Side-chain swaps in a minibinder against a PRC-barrel protein

The starting design is a 63-residue helical minibinder that lies against strands of its target, a PRC-barrel domain-containing protein from unclassified Candidatus Rokubacteria. All structures and binding outcomes here are computed, and none is measured.

Target: MMVVDSGDTVVGNVTGFTFDGSQRVLPAVVLERNGQRVGLLVHPDRFEGSGPSLAYESLDCTGQAWLNGPFVTLILPGTIEGPGQTVYIPDLSATPGLVTAQSLLQMGRCFTFQFDVSPAVPALPLVDLDTVFTPPFRLK

Starting design: HKKITEEEIVKVIKKILKKVPDKEEAIKIAKNVIKLLVNNGENDEESKELKKKGFKILEEDEN

Folding the sequences together gives this model.
Amino acid sequence: MMVVDSGDTVVGNVTGFTFDGSQRVLPAVVLERNGQRVGLLVHPDRFEGSGPSLAYESLDCTGQAWLNGPFVTLILPGTIEGPGQTVYIPDLSATPGLVTAQSLLQMGRCFTFQFDVSPAVPALPLVDLDTVFTPPFRLK
Amino acid sequence: HKKITEEEIVKVIKKILKKVPDKEEAIKIAKNVIKLLVNNGENDEESKELKKKGFKILEEDEN
């Protein structure tokens, strides 16, 4: 069993199912790109990642994005944000540190408040999912 | 590093609930933000209690 897009492009094999809190059952897949693996949930018209919110030192969710450090111990985390569904992964080559953030991007919304991210690493863009897949998605 | 306070959690929850008109979406966002702010790698009793308090505030707003 696999997930495909509208053009029958294979997204991946179904690894499981989860509830999205609205009583829908969503297929989970593992996407592999450039030697990186990311676990994703597939909605009928979009993807959902399991990673933390993107943190920013700016007031308006601009500039360098940061990820909270549990990523260095997790397998397959990815954060999806932005209008093209960009997948962000942690920069494992960076030395984790303390970042004082002033904004946070969650589900396409920017929230302004100050908080510390420790340990923090840069968020690296891996892929824009909208450039690879075209909804609707379905099981095949 | 500096731990977030209960007052800061309440302030963030209120900001999210004010900005996001769809209540179900707002609660989902707030739960994810609380998990981030209360540093998921910490197992001390203060962090666990702060997370529970944040989720309890969200349950009260569901009504």

The binder's first helix sets Val12, Ile16 and Lys19 against target Phe113 and Phe111, and Lys15 and Lys19 hydrogen-bond to the target backbone. Its second helix runs from Glu25, paired with target Arg109, to Leu36 and Leu37 on target Phe115. Each step makes one or more swaps in the parent, the best design so far.

E25R is predicted to bind far worse than the parent. Binder Glu25, on the second helix, forms a salt bridge with target Arg109, and the variant has no reliable placement. Arginine probably turns that attraction into repulsion.

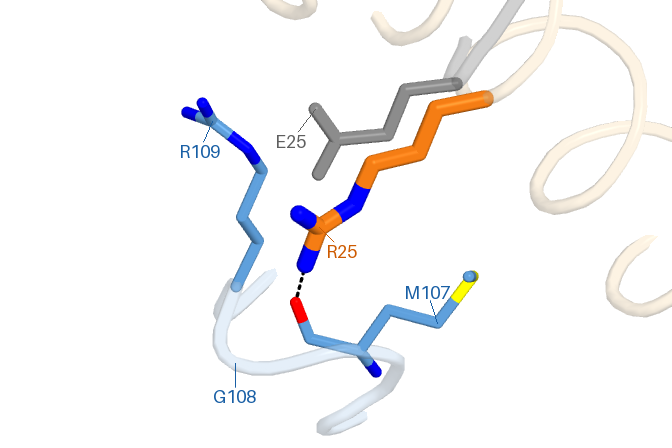
E25R beside target Met107 and Arg109, with old side chains gray, new ones orange and target residues blue. Dashes in these pictures mark polar contacts in a single prediction; some don't hold up in repeat predictions, and the text doesn't count them.

Against the target, the K19V+N32R form is expected to perform worse than the parent. Binder Lys19 bonds to the backbone of target Cys110 and rests on Phe111, while binder Asn32 meets target Gln106. Valine cannot make that side-chain hydrogen bond, and arginine may crowd Gln106, but the pose is uncertain and neither swap can be singled out.

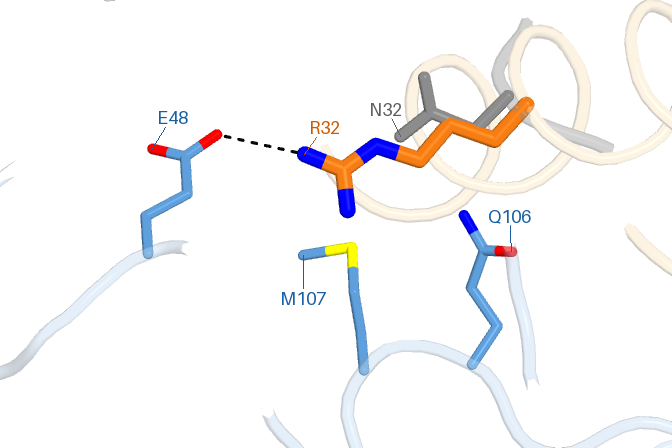
N32R with target Glu48, Gln106 and Met107.

According to the structural model, E25L+K28L greatly decreases binding. In the parent, these second-helix residues form salt bridges with target Arg109 and Glu48 respectively. Leucines can make neither, which may be why no dependable pose emerges.

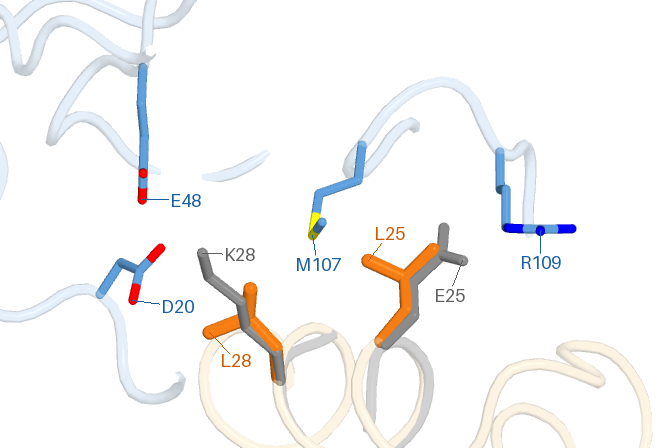
E25L+K28L laid onto the parent's pose, with target Glu48, Met107 and Arg109.

The L37H mutant should bind far less avidly than the parent. Binder Leu37 nestles against target Phe113 and Phe115, whereas the histidine variant cannot be placed with confidence. A rigid, polar ring is probably a poor substitute for leucine on this oily surface.

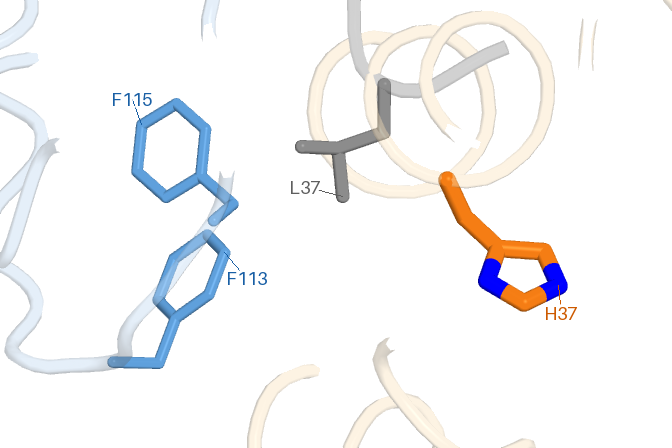
L37H with target Phe113 and Phe115.

With K2R+V12M+I16R, the parent is predicted to remain much the better binder. Binder Lys2 only grazes target Asp116, but Val12 and Ile16 cover target Phe113 and Phe111. The variant's position is unresolved. A charge in place of Ile16 is a plausible cause, though the swaps are not separated.

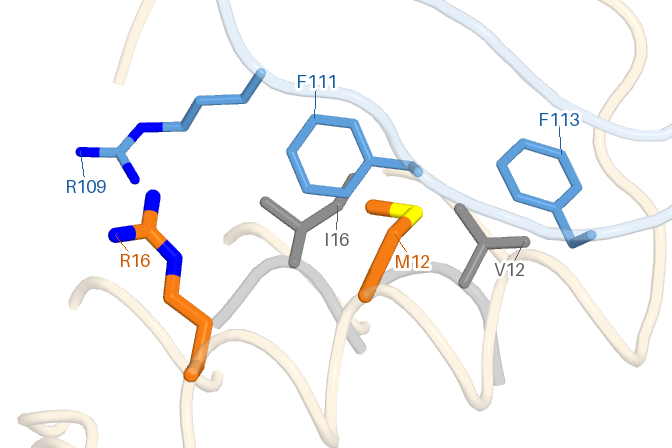
I16R and V12M laid onto the parent's pose, with target Arg109, Phe111 and Phe113.

For I9L, the computed result is a gain in binding over the parent. This first-helix position makes no lasting target contact as either isoleucine or leucine, so the contacts do not explain the gain. The variant becomes the parent.

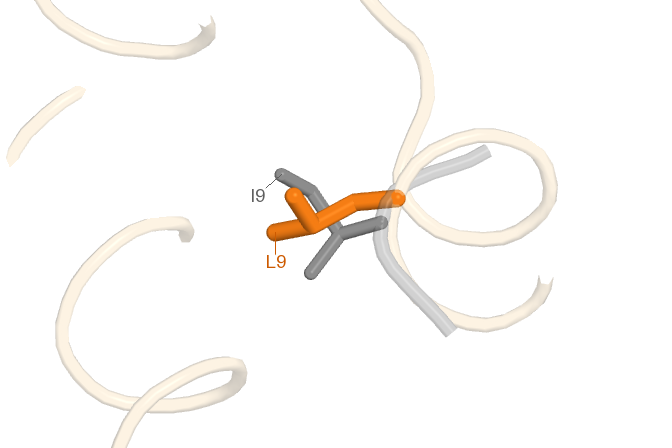
I9L, with no target residue near enough to be drawn.

The V12R+K15R+G41E form is modelled as performing far worse than the parent. Binder Val12 sits on target Phe113, Lys15 bonds to the backbone of target Thr112, and Gly41 brushes target Pro70. No trustworthy pose results. Replacing a compact hydrophobe with arginine may spoil the fit on Phe113, although the other swaps could contribute.

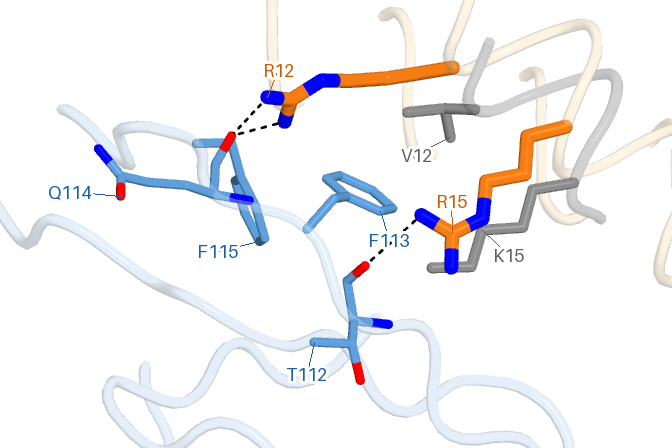
V12R and K15R along target Thr112, Phe113, Gln114 and Phe115.

In the model, I29K+L36Q sharply decreases binding. Binder Ile29 lies against target Gln106, Met107 and Phe111, and binder Leu36 against target Phe115. Both swaps make the second helix's hydrophobic face more polar, which could account for the lack of a clear pose.

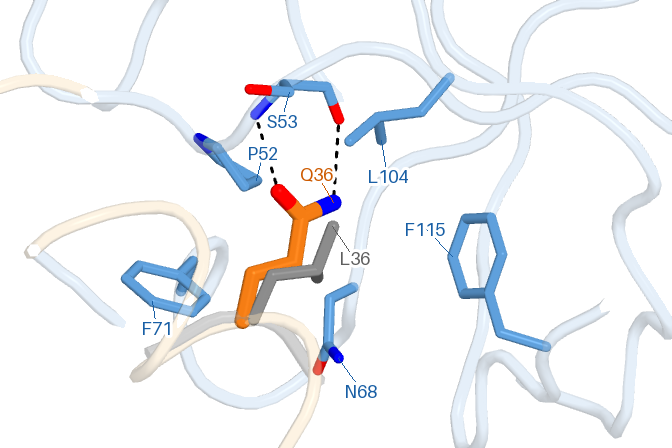
L36Q with target Pro52, Ser53, Asn68, Leu104 and Phe115.

The K2R+E25L mutant should bind less avidly than the parent. Binder Arg2 grazes target Asp116 just as lysine does. Leu25, however, gives up the salt bridge to target Arg109 and only skims that residue and Met107, while binder Lys28 loses its pairing with target Glu48. The missing charge pairs are the likelier cause.

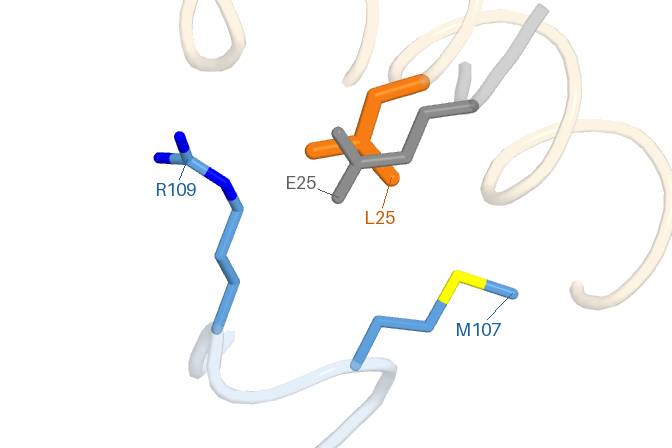
E25L with target Met107 and Arg109.

Set against V20T+L37A+G41L, the parent is expected to bind far better. Binder Val20, in the loop between the helices, leans on target Arg109 and Phe111, and Leu37 covers target Phe113 and Phe115. Threonine adds polarity, alanine removes bulk, and leucine fills a glycine position near target Pro70. With no settled pose, their effects cannot be told apart.

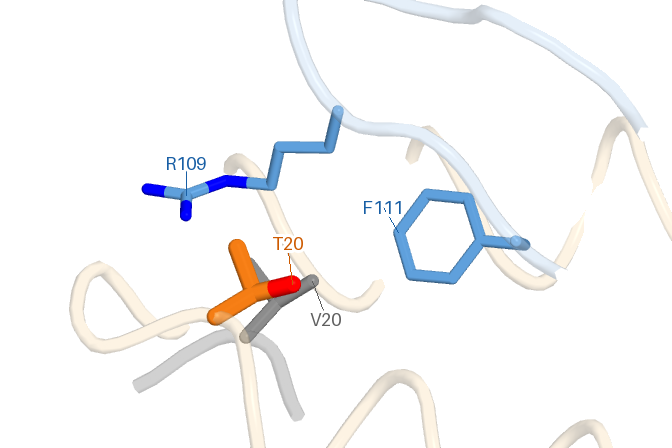
V20T with target Arg109 and Phe111.

For K2R+V33R+N40T, the prediction is a large loss of binding relative to the parent. Binder Lys2 and Asn40 make only glancing contacts, but Val33 sits against target Leu104. The variant finds no convincing placement, possibly because a long, charged arginine fits badly at that hydrophobic contact.

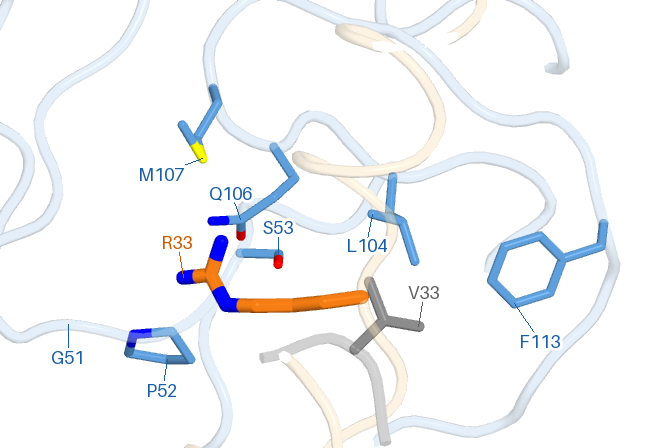
V33R laid onto the parent's pose, with target Pro52, Leu104, Gln106 and Phe113.

H1K+V33G+N40T is computed to perform far worse than the parent. Binder His1 rests on target Ser118, which Asn40 also brushes, and the variant's pose is again unclear. Glycine removes the side chain facing target Leu104 and may loosen the helix. Both Val33 variants also carry N40T, so the loss cannot be pinned on position 33.

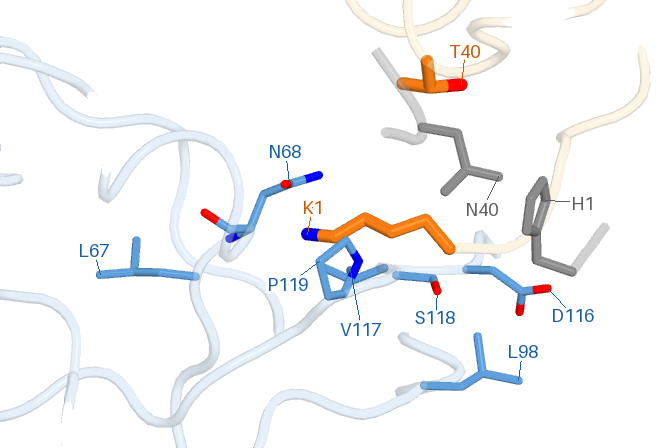
H1K and N40T laid onto the parent's pose, with target Asn68, Asp116, Ser118 and Pro119.

According to the model, K15I+L36F increases binding. Where binder Leu36 meets target Phe115, Phe36 also reaches target Pro52, Ser53, Asn68 and Leu104. Binder Ile29 gains contact with target Arg109, and Val33 with target Gln106. Meanwhile, Ile15 loses the bond to target Thr112 and only grazes Phe111, and binder Lys28 loses its salt bridge to target Glu48. The broad ring filling a partly hydrophobic hollow is a likely explanation, though it is not tested alone. Both swaps carry forward.

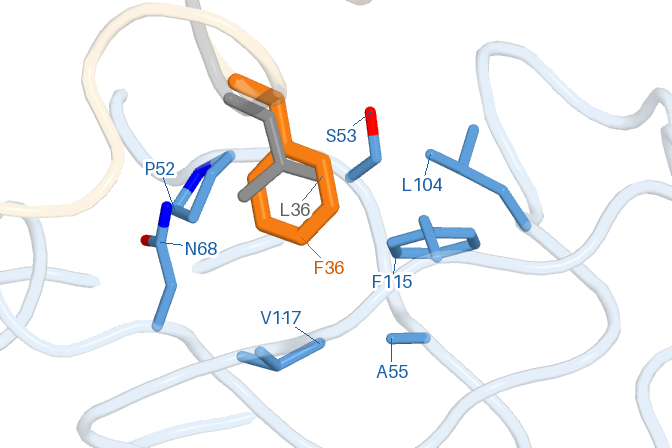
L36F among target Pro52, Ser53, Asn68, Leu104 and Phe115.

The K19N mutant should bind less avidly than the parent. Binder Lys19 lies along target Phe111 and bonds to the Cys110 backbone, but Asn19 does neither and only brushes target Arg109. Lysine's length seems to matter, providing a carbon chain for the ring and an amine that reaches the carbonyl.

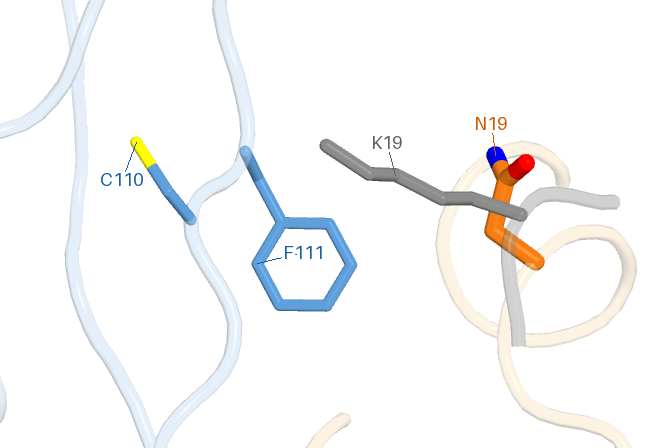
K19N with target Cys110 and Phe111.

With I16V+F36A, the parent is predicted to stay the better binder. Binder Val16 keeps the contact with target Phe111. Ala36, though, makes only faint contact with target Leu104 and Phe115, and binder Val33 loses target Leu104 and Gln106. This suggests that bulk at position 36 helps seat the second helix, although I16V may share in the loss.

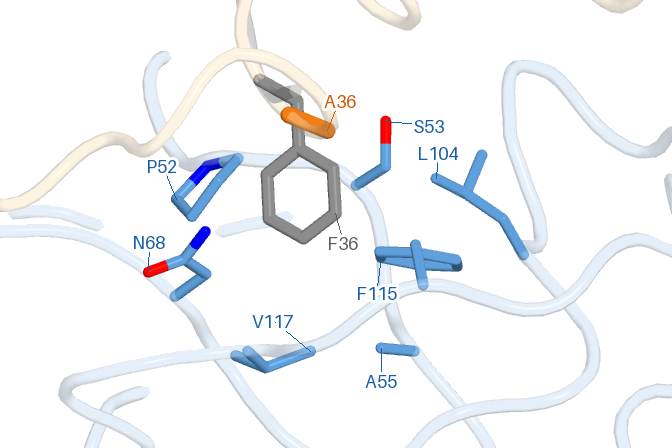
F36A among target Pro52, Ser53, Asn68, Leu104 and Phe115.

For V20L+E25L+K28R, the modelled result is a large loss of binding. The swaps enlarge binder Val20 on target Arg109 and Phe111, remove Glu25's salt bridge, and alter Lys28 beside target Met107. No credible pose remains. Losing the acid fits the earlier results at position 25, but crowding could add to it.

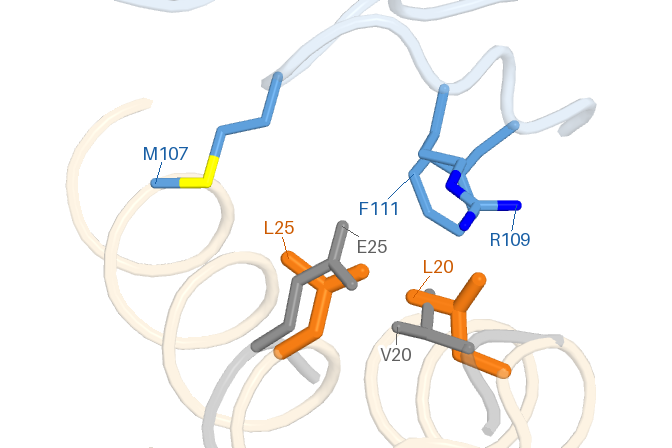
V20L and E25L with target Met107, Arg109 and Phe111.

The L17F+N40L+E42G form is expected to bind better than the parent. In the parent, binder Asn40 hydrogen-bonds to the backbone of target Asp116 and Ser118. Leu40 instead lies against target Asn68, a contact that binder Phe36 gives up. Binder positions 17 and 42, in the first helix and a loop, have no sustained target contact before or after. The contacts leave the source of the gain unclear, and all three swaps are kept.

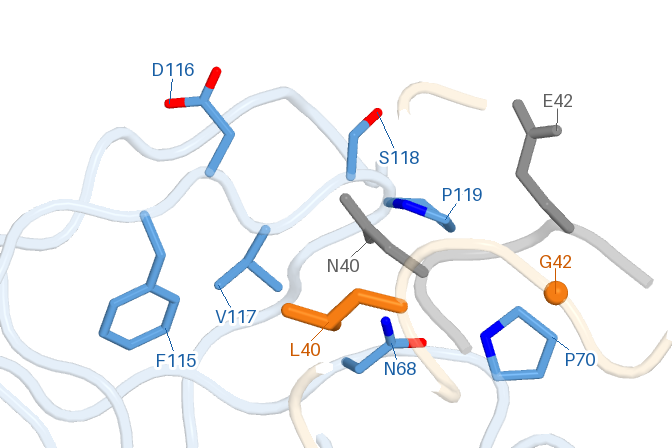
N40L and E42G with target Asn68, Pro70, Asp116 and Ser118.

The best design overall carries I9L+K15I+L17F+L36F+N40L+E42G. It has a confidently modelled interface and is predicted to bind far better than the starting design.

Final design: HKKITEEELVKVIKIIFKKVPDKEEAIKIAKNVIKFLVNLGGNDEESKELKKKGFKILEEDEN

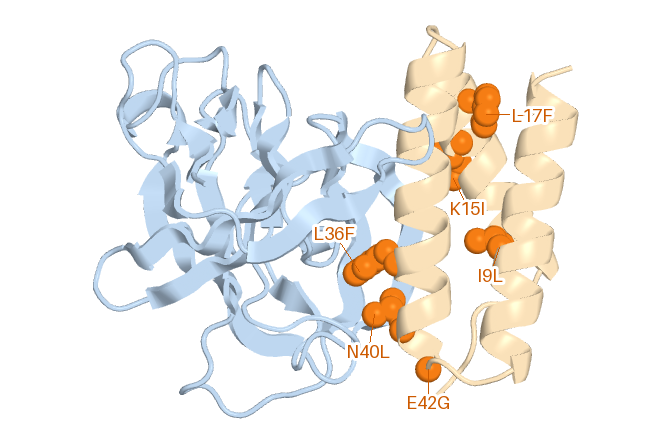
The whole final complex, with the target pale blue, the binder pale orange and side chains that differ from the start as orange spheres.

For this target, the predictions favor a hydrophobic binder face over its Phe111, Phe113, Phe115 and Leu104. On the binder, that means aliphatic side chains at Val12, Ile16, Val20, Ile29, Val33 and Leu37, and a large aromatic at position 36 reaching toward target Pro52 and Ser53. They also favor an acid at binder position 25 for target Arg109, and a long lysine at 19 for the target's Cys110 backbone. The binder's hydrogen bonds from positions 15 and 40 and its salt bridge from 28 appear dispensable.

The predictions disfavor reversing or removing the charge at binder position 25, shortening Lys19, and putting charged, polar or very small residues on the hydrophobic face. Single swaps support this at positions 19, 25 and 37, while the rest is inferred from swaps made together.